The target was the sulfur carrier protein ThiS from Oceanospirillaceae.

Target sequence: MRLIINGEPYECRVYPGSLLALLQQLGFLSDDATAFSMRFVVALNQHIISSSRYASTALQEDDCIDVLSVITGG

Starting nanobody, numbered sequentially along its chain: QVQLVESGGGLVQSGDSLRLSCTASGRTSSLTIMGWYRQAPGKRRELVADIFSNGRLNYADSVKGRFTISRDNTKDTVYLQMNSLKPEDTAVYYCNAFDRRTIKFYWGKGTQVTVSS

Predicted starting complex, target first:
Amino acid sequence: MRLIINGEPYECRVYPGSLLALLQQLGFLSDDATAFSMRFVVALNQHIISSSRYASTALQEDDCIDVLSVITGG
Amino acid sequence: QVQLVESGGGLVQSGDSLRLSCTASGRTSSLTIMGWYRQAPGKRRELVADIFSNGRLNYADSVKGRFTISRDNTKDTVYLQMNSLKPEDTAVYYCNAFDRRTIKFYWGKGTQVTVSS
Repeated sequence: MRLIINGEPYECRVYPGSLLALLQQLGFLSDDATAFSMRFVVALNQHIISSSRYASTALQEDDCIDVLSVITGG
Repeated sequence: QVQLVESGGGLVQSGDSLRLSCTASGRTSSLTIMGWYRQAPGKRRELVADIFSNGRLNYADSVKGRFTISRDNTKDTVYLQMNSLKPEDTAVYYCNAFDRRTIKFYWGKGTQVTVSS
């Protein structure tokens, strides 16, 4: 499955069944779905997806995923 | 911020083996995916193998059973052991990594593998 992540093509070889699985593959979430020390916001095709919906959000070929880290302090 | 340097490419005959190495330098502590892609002339770049930070491995169907990806204990170097090479494996092989901190994919310059019949 091919996705667009922050504007770059990414070839998923493990077909993530959900946005949750993709975020775990990229290393933004642990296997138990907790965030590492980094806060972030995720958009799928320009629509913000809340963390409660990551597991129920399916991915399709050529979906555009934008991940933005939340910067706190300087 | 992250640089990837491949080595180990060359000209070999069908049935031979090669081992590719990719060493990451710079700020490497946030690399969560490392792997190999390849591109033959006139073809799209295709995945060969990835290794994830959780230890999961993934291979393209065309290389399963012949190629093995592995990672150094330090996680700064990834290897691709390529056995039973075929002429269709001829390509430029690129190291690839994903950095969760910069949210970017990094690519090496590539190393040529040529398998003669």

All structures and binding outcomes here came from computational prediction, not from measurement.

The first round changed the binder's Thr32 to Ser, Arg56 to His and Phe105 to Tyr. On the target, Thr32 had hydrogen-bonded to the Leu26 backbone and rested against Leu26 and Gly27, Arg56 had grazed Val14, and Phe105 had lain against Glu8 and Tyr10. For this binder, the combination was predicted to hinder binding. No reliable complex emerged, leaving the cause unknown, and the starting design remained the running best.

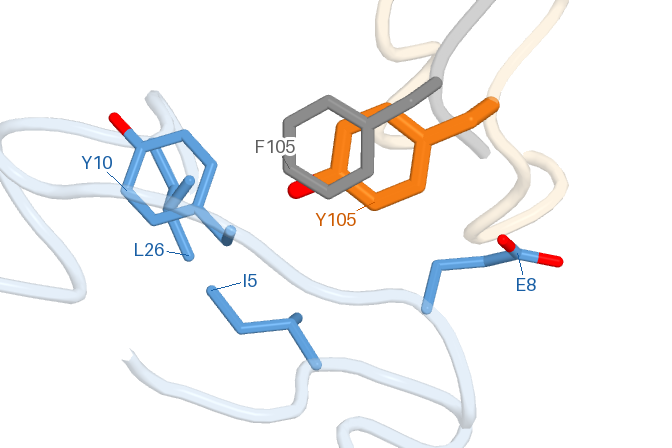
Phe105 to Tyr beside the target's Ile5, Glu8, Tyr10 and Leu26, with the old side chain gray, the new one orange and target residues blue. Each close-up shows one of several predicted models, with close polar atoms joined by dashes; some don't hold up in repeat predictions, and the text doesn't count them.

Round 2 changed Phe52 to Leu and Asn58 to Asp in CDR2. Phe52 had leaned on the target's Gln25, while Asn58 had touched Arg13 and Val14 and bonded to the Arg13 backbone. The pair rendered the binder more potent at binding the modelled target and was carried forward. Leu52 reached Val14 as well as Gln25, Asp58 added a hydrogen bond to the Val14 backbone, and the binder's Ser53 formed a backbone-to-backbone bond with Gln25. The loop probably sat more snugly, though neither change could be credited alone.

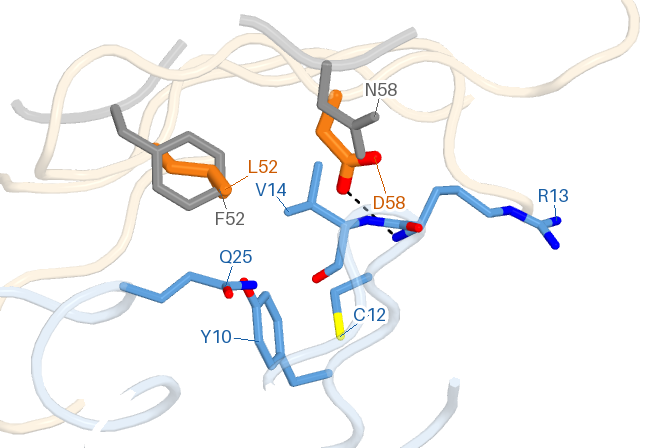
Asn58 to Asp and Phe52 to Leu, with the target's Arg13, Val14 and Gln25.

Round 3 changed Arg100 to Ser in CDR3. The arginine had hydrogen-bonded to the backbone of the target's Gly27 and lain against Phe28 and Phe36. The predicted affinity trailed that of the running best. Serine retained only the Phe28 contact, apparently too short to replace a side chain that offered both a long packing surface and a hydrogen-bonding tip.

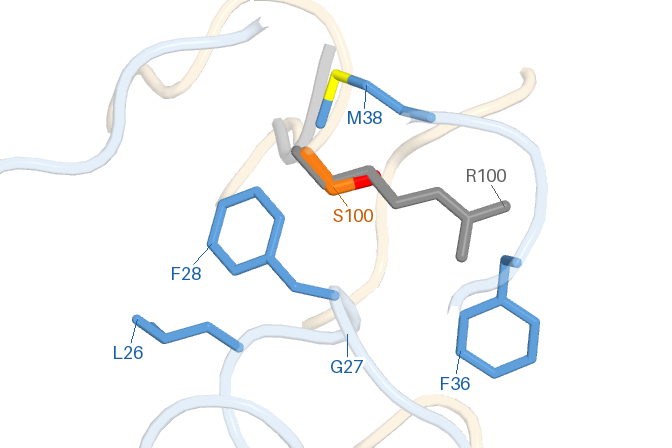
Arg100 to Ser near the target's Gly27, Phe28 and Phe36.

Round 4 changed Arg56 to Pro and Phe98 to Met. Arg56 had only brushed the target's Val14, whereas Phe98 had nestled against Leu26 and Phe28. Computed affinity afterward was greatly reduced, and no dependable pose was found. Proline may have distorted CDR2, or flexible methionine may have filled the hydrophobic patch less well than a ring.

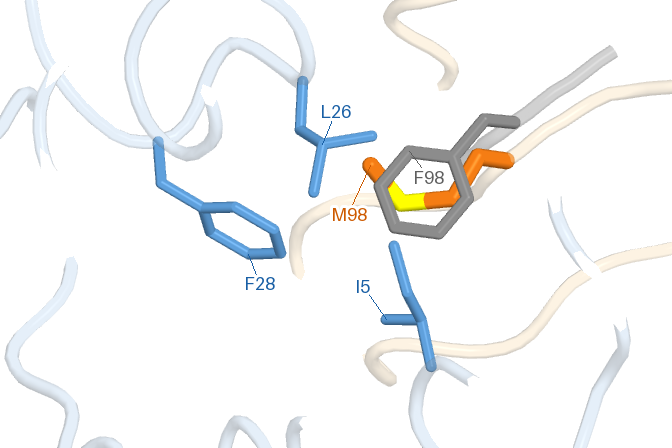
Phe98 to Met beside the target's Ile5, Leu26 and Phe28.

Round 5 changed Thr32 to Asn, Ile33 to Asn and Asp58 to Met. Thr32 had bonded to the target's Leu26 backbone and touched Gly27, Ile33 had covered Tyr10 and Leu26, and Asp58 had bonded to the backbone of Arg13 and Val14. Together the changes were predicted to hinder binding severely. The model could not place the binder with confidence, perhaps because nonpolar packing and backbone bonds were disturbed at once.

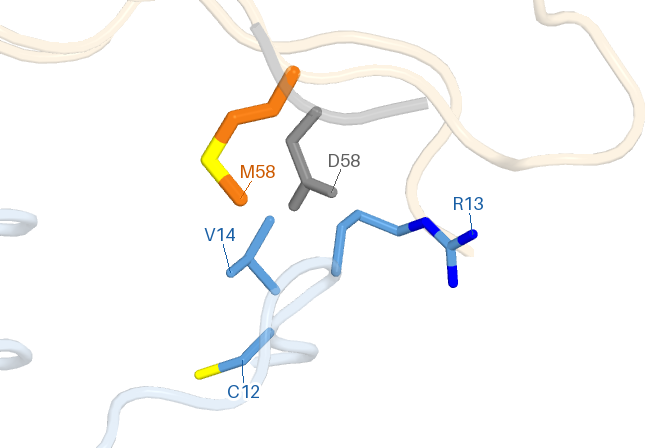
Asp58 to Met near the target's Cys12, Arg13 and Val14.

Round 6 changed only Asp58, the partner of the target's Arg13 and Val14 backbone, to Ile. This rendered the binder less potent in the prediction. Isoleucine touched both residues without hydrogen-bonding to either, and the bond from the binder's Ser53 to Gln25 also vanished. This stretch of exposed backbone seemed to suit a small polar neighbor better.

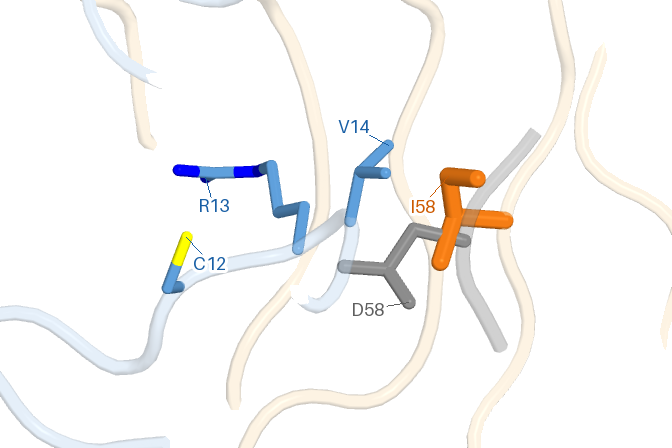
Asp58 to Ile alongside the target's Cys12, Arg13 and Val14.

Round 7 changed Ser53 to Met in CDR2. The serine had met the target's Gln25 backbone to backbone. The predicted affinity exceeded that of the running best, and the change was kept. Met53 gave up that bond but reached the target's Phe36. The binder's Ile33 now also touched Gln25, and Arg56 bonded to Gln25 and the Arg13 backbone. The gain plausibly came from new hydrophobic contact together with a resettling of the loop.

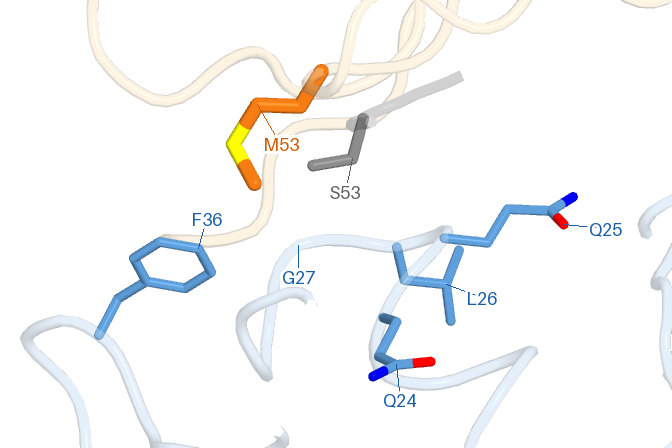
Ser53 to Met with the target's Gln25, Gly27 and Phe36.

Round 8 changed Leu52 to Asn and Arg100 to Phe. Leu52 had rested on the target's Gln25, and Arg100 had bonded to the Gly27 backbone while contacting Phe28 and Phe36. Modelled affinity fell sharply. Asn52 scarcely reached Gln25, Phe100 touched all of arginine's partners but made no hydrogen bond, and the binder's Arg56 lost its bonds. Those losses apparently outweighed new contacts from the binder's Leu47 and Asp58.

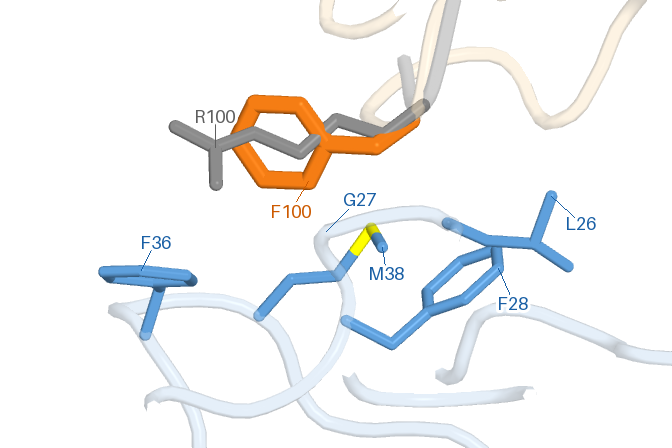
Arg100 to Phe among the target's Gly27, Phe28 and Phe36.

Round 9 changed Met53 to Glu and Phe98 to Val. The methionine had touched the target's Phe36, and the phenylalanine Leu26 and Phe28. The pair was predicted to hinder binding greatly, and no credible pose remained. A charge beside an aromatic ring and a gap in the hydrophobic packing were both possible causes.

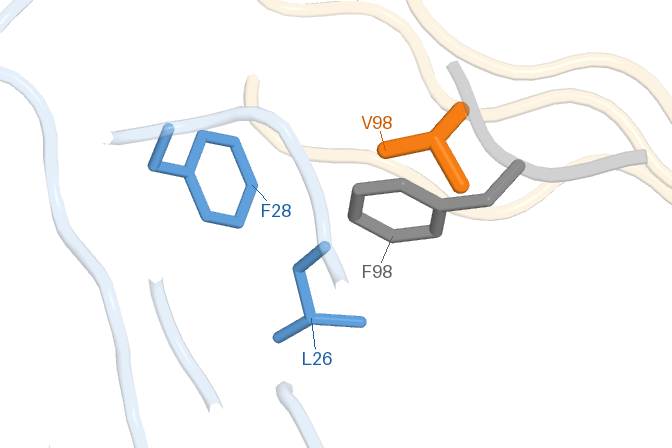
Phe98 to Val opposite the target's Leu26 and Phe28.

Round 10 changed Leu52, which lay on the target's Gln25, to Gln, and Arg100, which engaged Gly27, Phe28 and Phe36, to Ser. These changes rendered the binder far less potent in the model. Gln52 still met Gln25, but Ser100 held only Phe28. Elsewhere in the binder, Asn54 gained a bond to the target's Asp31, while Arg56 lost its bonds and Thr32 its packing against Leu26. Given round 3, the serine probably explained part of the decline.

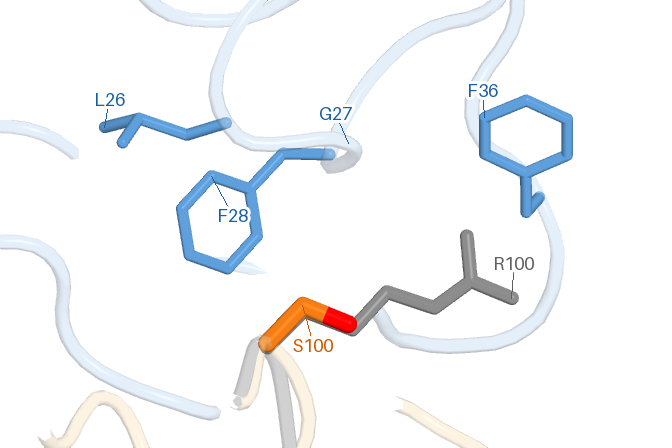
Arg100 to Ser facing the target's Leu26, Gly27, Phe28 and Phe36.

Round 11 changed Ile33 to Val, Asp58 back to Asn and Lys104 to Ala. On the target, Ile33 had contacted Gln25 and Leu26, Asp58 by now merely rested against Arg13, and Lys104 had skimmed Glu8. The computed affinity surpassed that of the running best, and all three changes were carried forward. Val33 lightly touched Tyr10, Gln25 and Leu26, while Asn58 and Ala104 kept their predecessors' contacts. The binder's Leu47 gained the target's Cys12 and Asn54 bonded to Asp31, but Met53 left Phe36 and Arg56 released Arg13 and Gln25. The binder may have shifted as a whole, though the contacts did not clearly explain the gain.

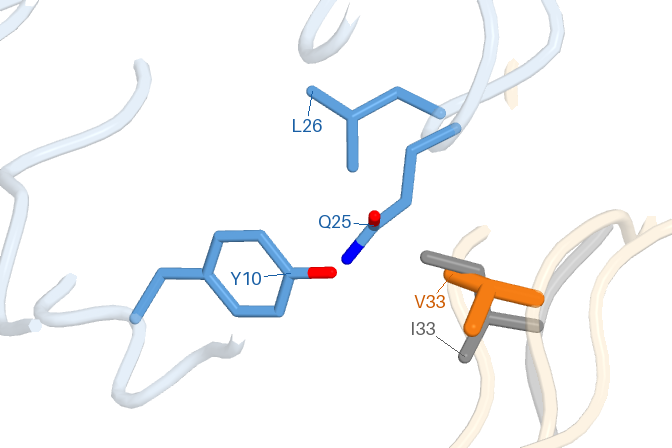
Ile33 to Val near the target's Tyr10, Gln25 and Leu26.

Round 12 changed Arg56 to Pro and Phe105 to Asp. Arg56 now bonded to the backbone of the target's Tyr15, and Phe105 sat against Ile5, Glu8, Tyr10 and Leu26. Predicted affinity dropped steeply, with no trustworthy complex. Proline could not supply arginine's bond, and aspartate would have put a negative charge on a largely hydrophobic surface next to Glu8. Either might have been responsible.

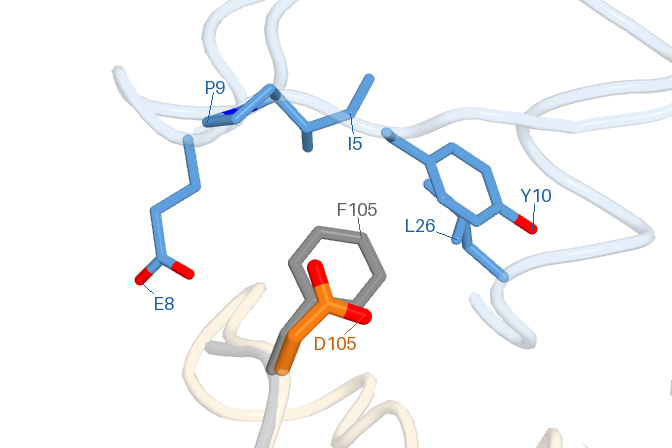
Phe105 to Asp, laid onto the earlier design's pose, with the target's Ile5, Glu8, Tyr10 and Leu26.

Round 13 changed Arg56 to Tyr, replacing the residue bonded to the target's Tyr15 backbone. For this binder, the change was expected to hinder binding. Tyr56 found no lasting partner, although the binder's Val33 settled against Gln25 and Met53 regained Phe36. A stiff ring was probably less able than flexible arginine to reach the target's backbone.

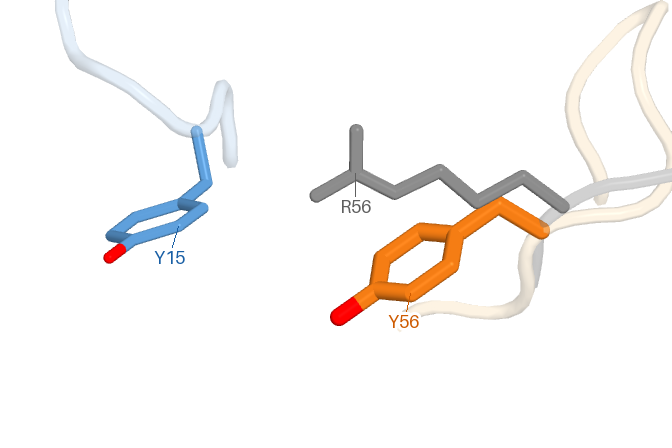
Arg56 to Tyr near the target's Tyr15.

Round 14 combined Arg56 to Tyr, Tyr59 to Gln and Arg100 to Leu. These residues had bonded to the target's Tyr15, Arg13 and Gly27, respectively, with Arg100 also touching Phe28 and Phe36. The set rendered the binder much less potent by prediction. Tyr56 again lacked a steady contact, and Gln59 preserved the backbone bond to Arg13. Leu100 touched Gly27, Phe28 and Met38 without hydrogen-bonding, and the binder's Asn54 lost its bond to Asp31. The fall was larger than with Tyr56 alone, plausibly because of the missing Gly27 bond.

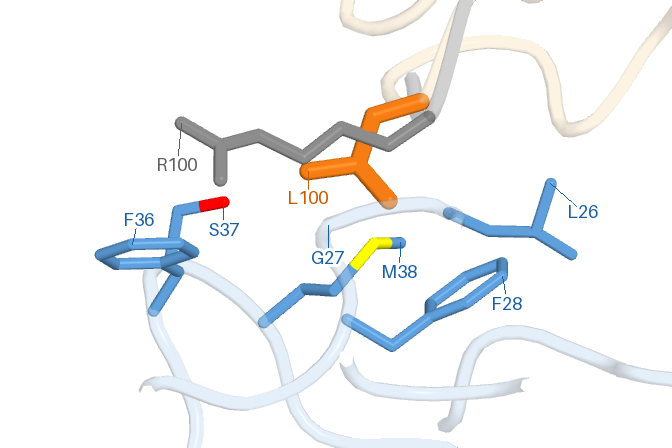
Arg100 to Leu with the target's Gly27, Phe28, Phe36 and Met38.

Round 15 changed Val33 to Thr in CDR1. Valine had sat in light contact with the target's Tyr10, Gln25 and Leu26. The predicted affinity trailed far behind that of the running best, even though Thr33 bonded to the Gln25 backbone and the binder's Met53 touched Phe36. Since the two side chains are nearly the same shape, the likely cost lay in burying a hydroxyl in nonpolar surroundings.

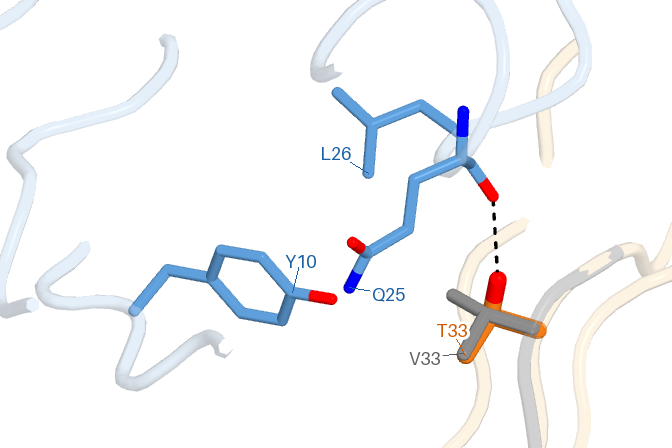
Val33 to Thr beside the target's Tyr10, Gln25 and Leu26.

Round 16 changed Leu52, still resting on the target's Gln25, back to Phe. Modelled affinity was greatly reduced. The ring kept the Gln25 contact, but the binder's Leu47 lost Cys12 and Arg56 lost its bond to Tyr15. The bulkier side chain may have held this face of the binder away from the target.

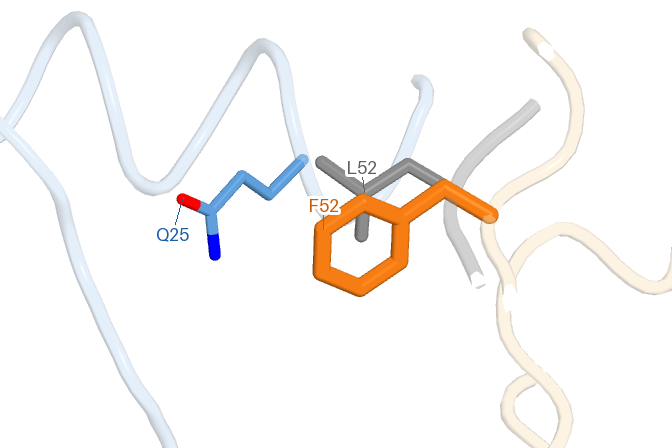
Leu52 to Phe against the target's Gln25.

Round 17 changed Thr32 to Ser. Threonine had bonded to the target's Leu26 backbone and lain against Leu26 and Gly27. The change was predicted to be about binding-neutral, and the running best stood. Serine kept the bond without the packing, while the binder's Arg100 traded contact with Phe36 for Gly27. The hydrogen bond thus seemed to matter more than the methyl group.

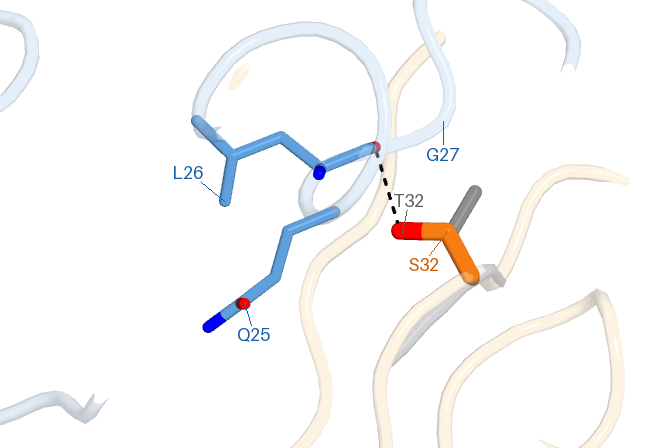
Thr32 to Ser near the target's Gln25, Leu26 and Gly27.

Round 18 changed Leu52 to Arg and Arg56 to Tyr, replacing the partners of the target's Gln25 and Tyr15. The pair rendered the binder far less potent in the prediction. Arg52 both touched and hydrogen-bonded to Gln25, Tyr56 only grazed Asp31, and the binder's Asn54 no longer packed against Asp31. The loss exceeded that from Tyr56 alone, suggesting that a long, charged residue fitted position 52 poorly.

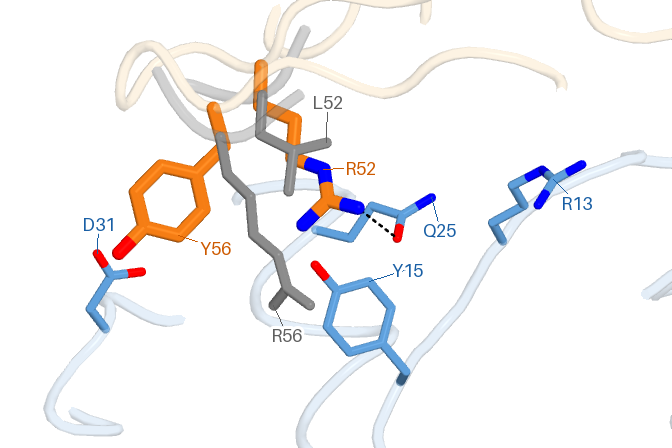
Leu52 to Arg and Arg56 to Tyr, with the target's Arg13, Tyr15, Gln25 and Asp31.

The best design overall was that of round 11, which differed from the start by Ile33 to Val, Phe52 to Leu, Ser53 to Met and Lys104 to Ala. It had a confidently modelled interface and was predicted to bind far better than the starting nanobody.

Its sequence was: QVQLVESGGGLVQSGDSLRLSCTASGRTSSLTVMGWYRQAPGKRRELVADILMNGRLNYADSVKGRFTISRDNTKDTVYLQMNSLKPEDTAVYYCNAFDRRTIAFYWGKGTQVTVSS

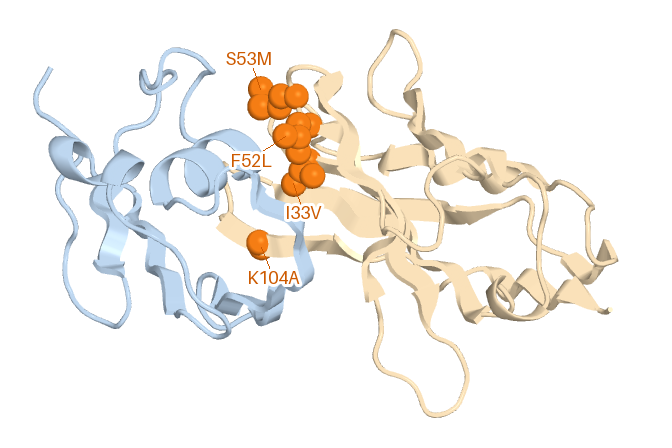
The whole final complex, with the target pale blue, the binder pale orange and side chains that differ from the start as orange spheres.

The predictions favored a binder that covered the target's hydrophobic patch around Ile5, Tyr10, Leu26, Phe28 and Val67. The binder's Phe98, Ile103 and Phe105 did this work, although the phenylalanines were replaced only alongside other changes and Ile103 was never varied. Nearby, the models preferred nonpolar valine to threonine at binder position 33, leucine to bulkier or polar residues at 52, and methionine to serine at 53.

Around that patch, the predictions favored hydrogen bonds to the target's backbone: from Thr or Ser at binder position 32 to Leu26, from Arg100 to Gly27, and from Arg56 to Tyr15. A small polar residue, Asn or Asp, suited position 58 beside the target's Arg13. The best design also paired the binder's Asn54 with Asp31, Tyr37 with the Glu11 backbone, and Asp61 in a salt bridge with Arg13, though none of these was tested directly. The predictions argued against replacing either arginine, adding bulk at 52 or placing polar groups on the hydrophobic patch, even where doing so offered a new hydrogen bond.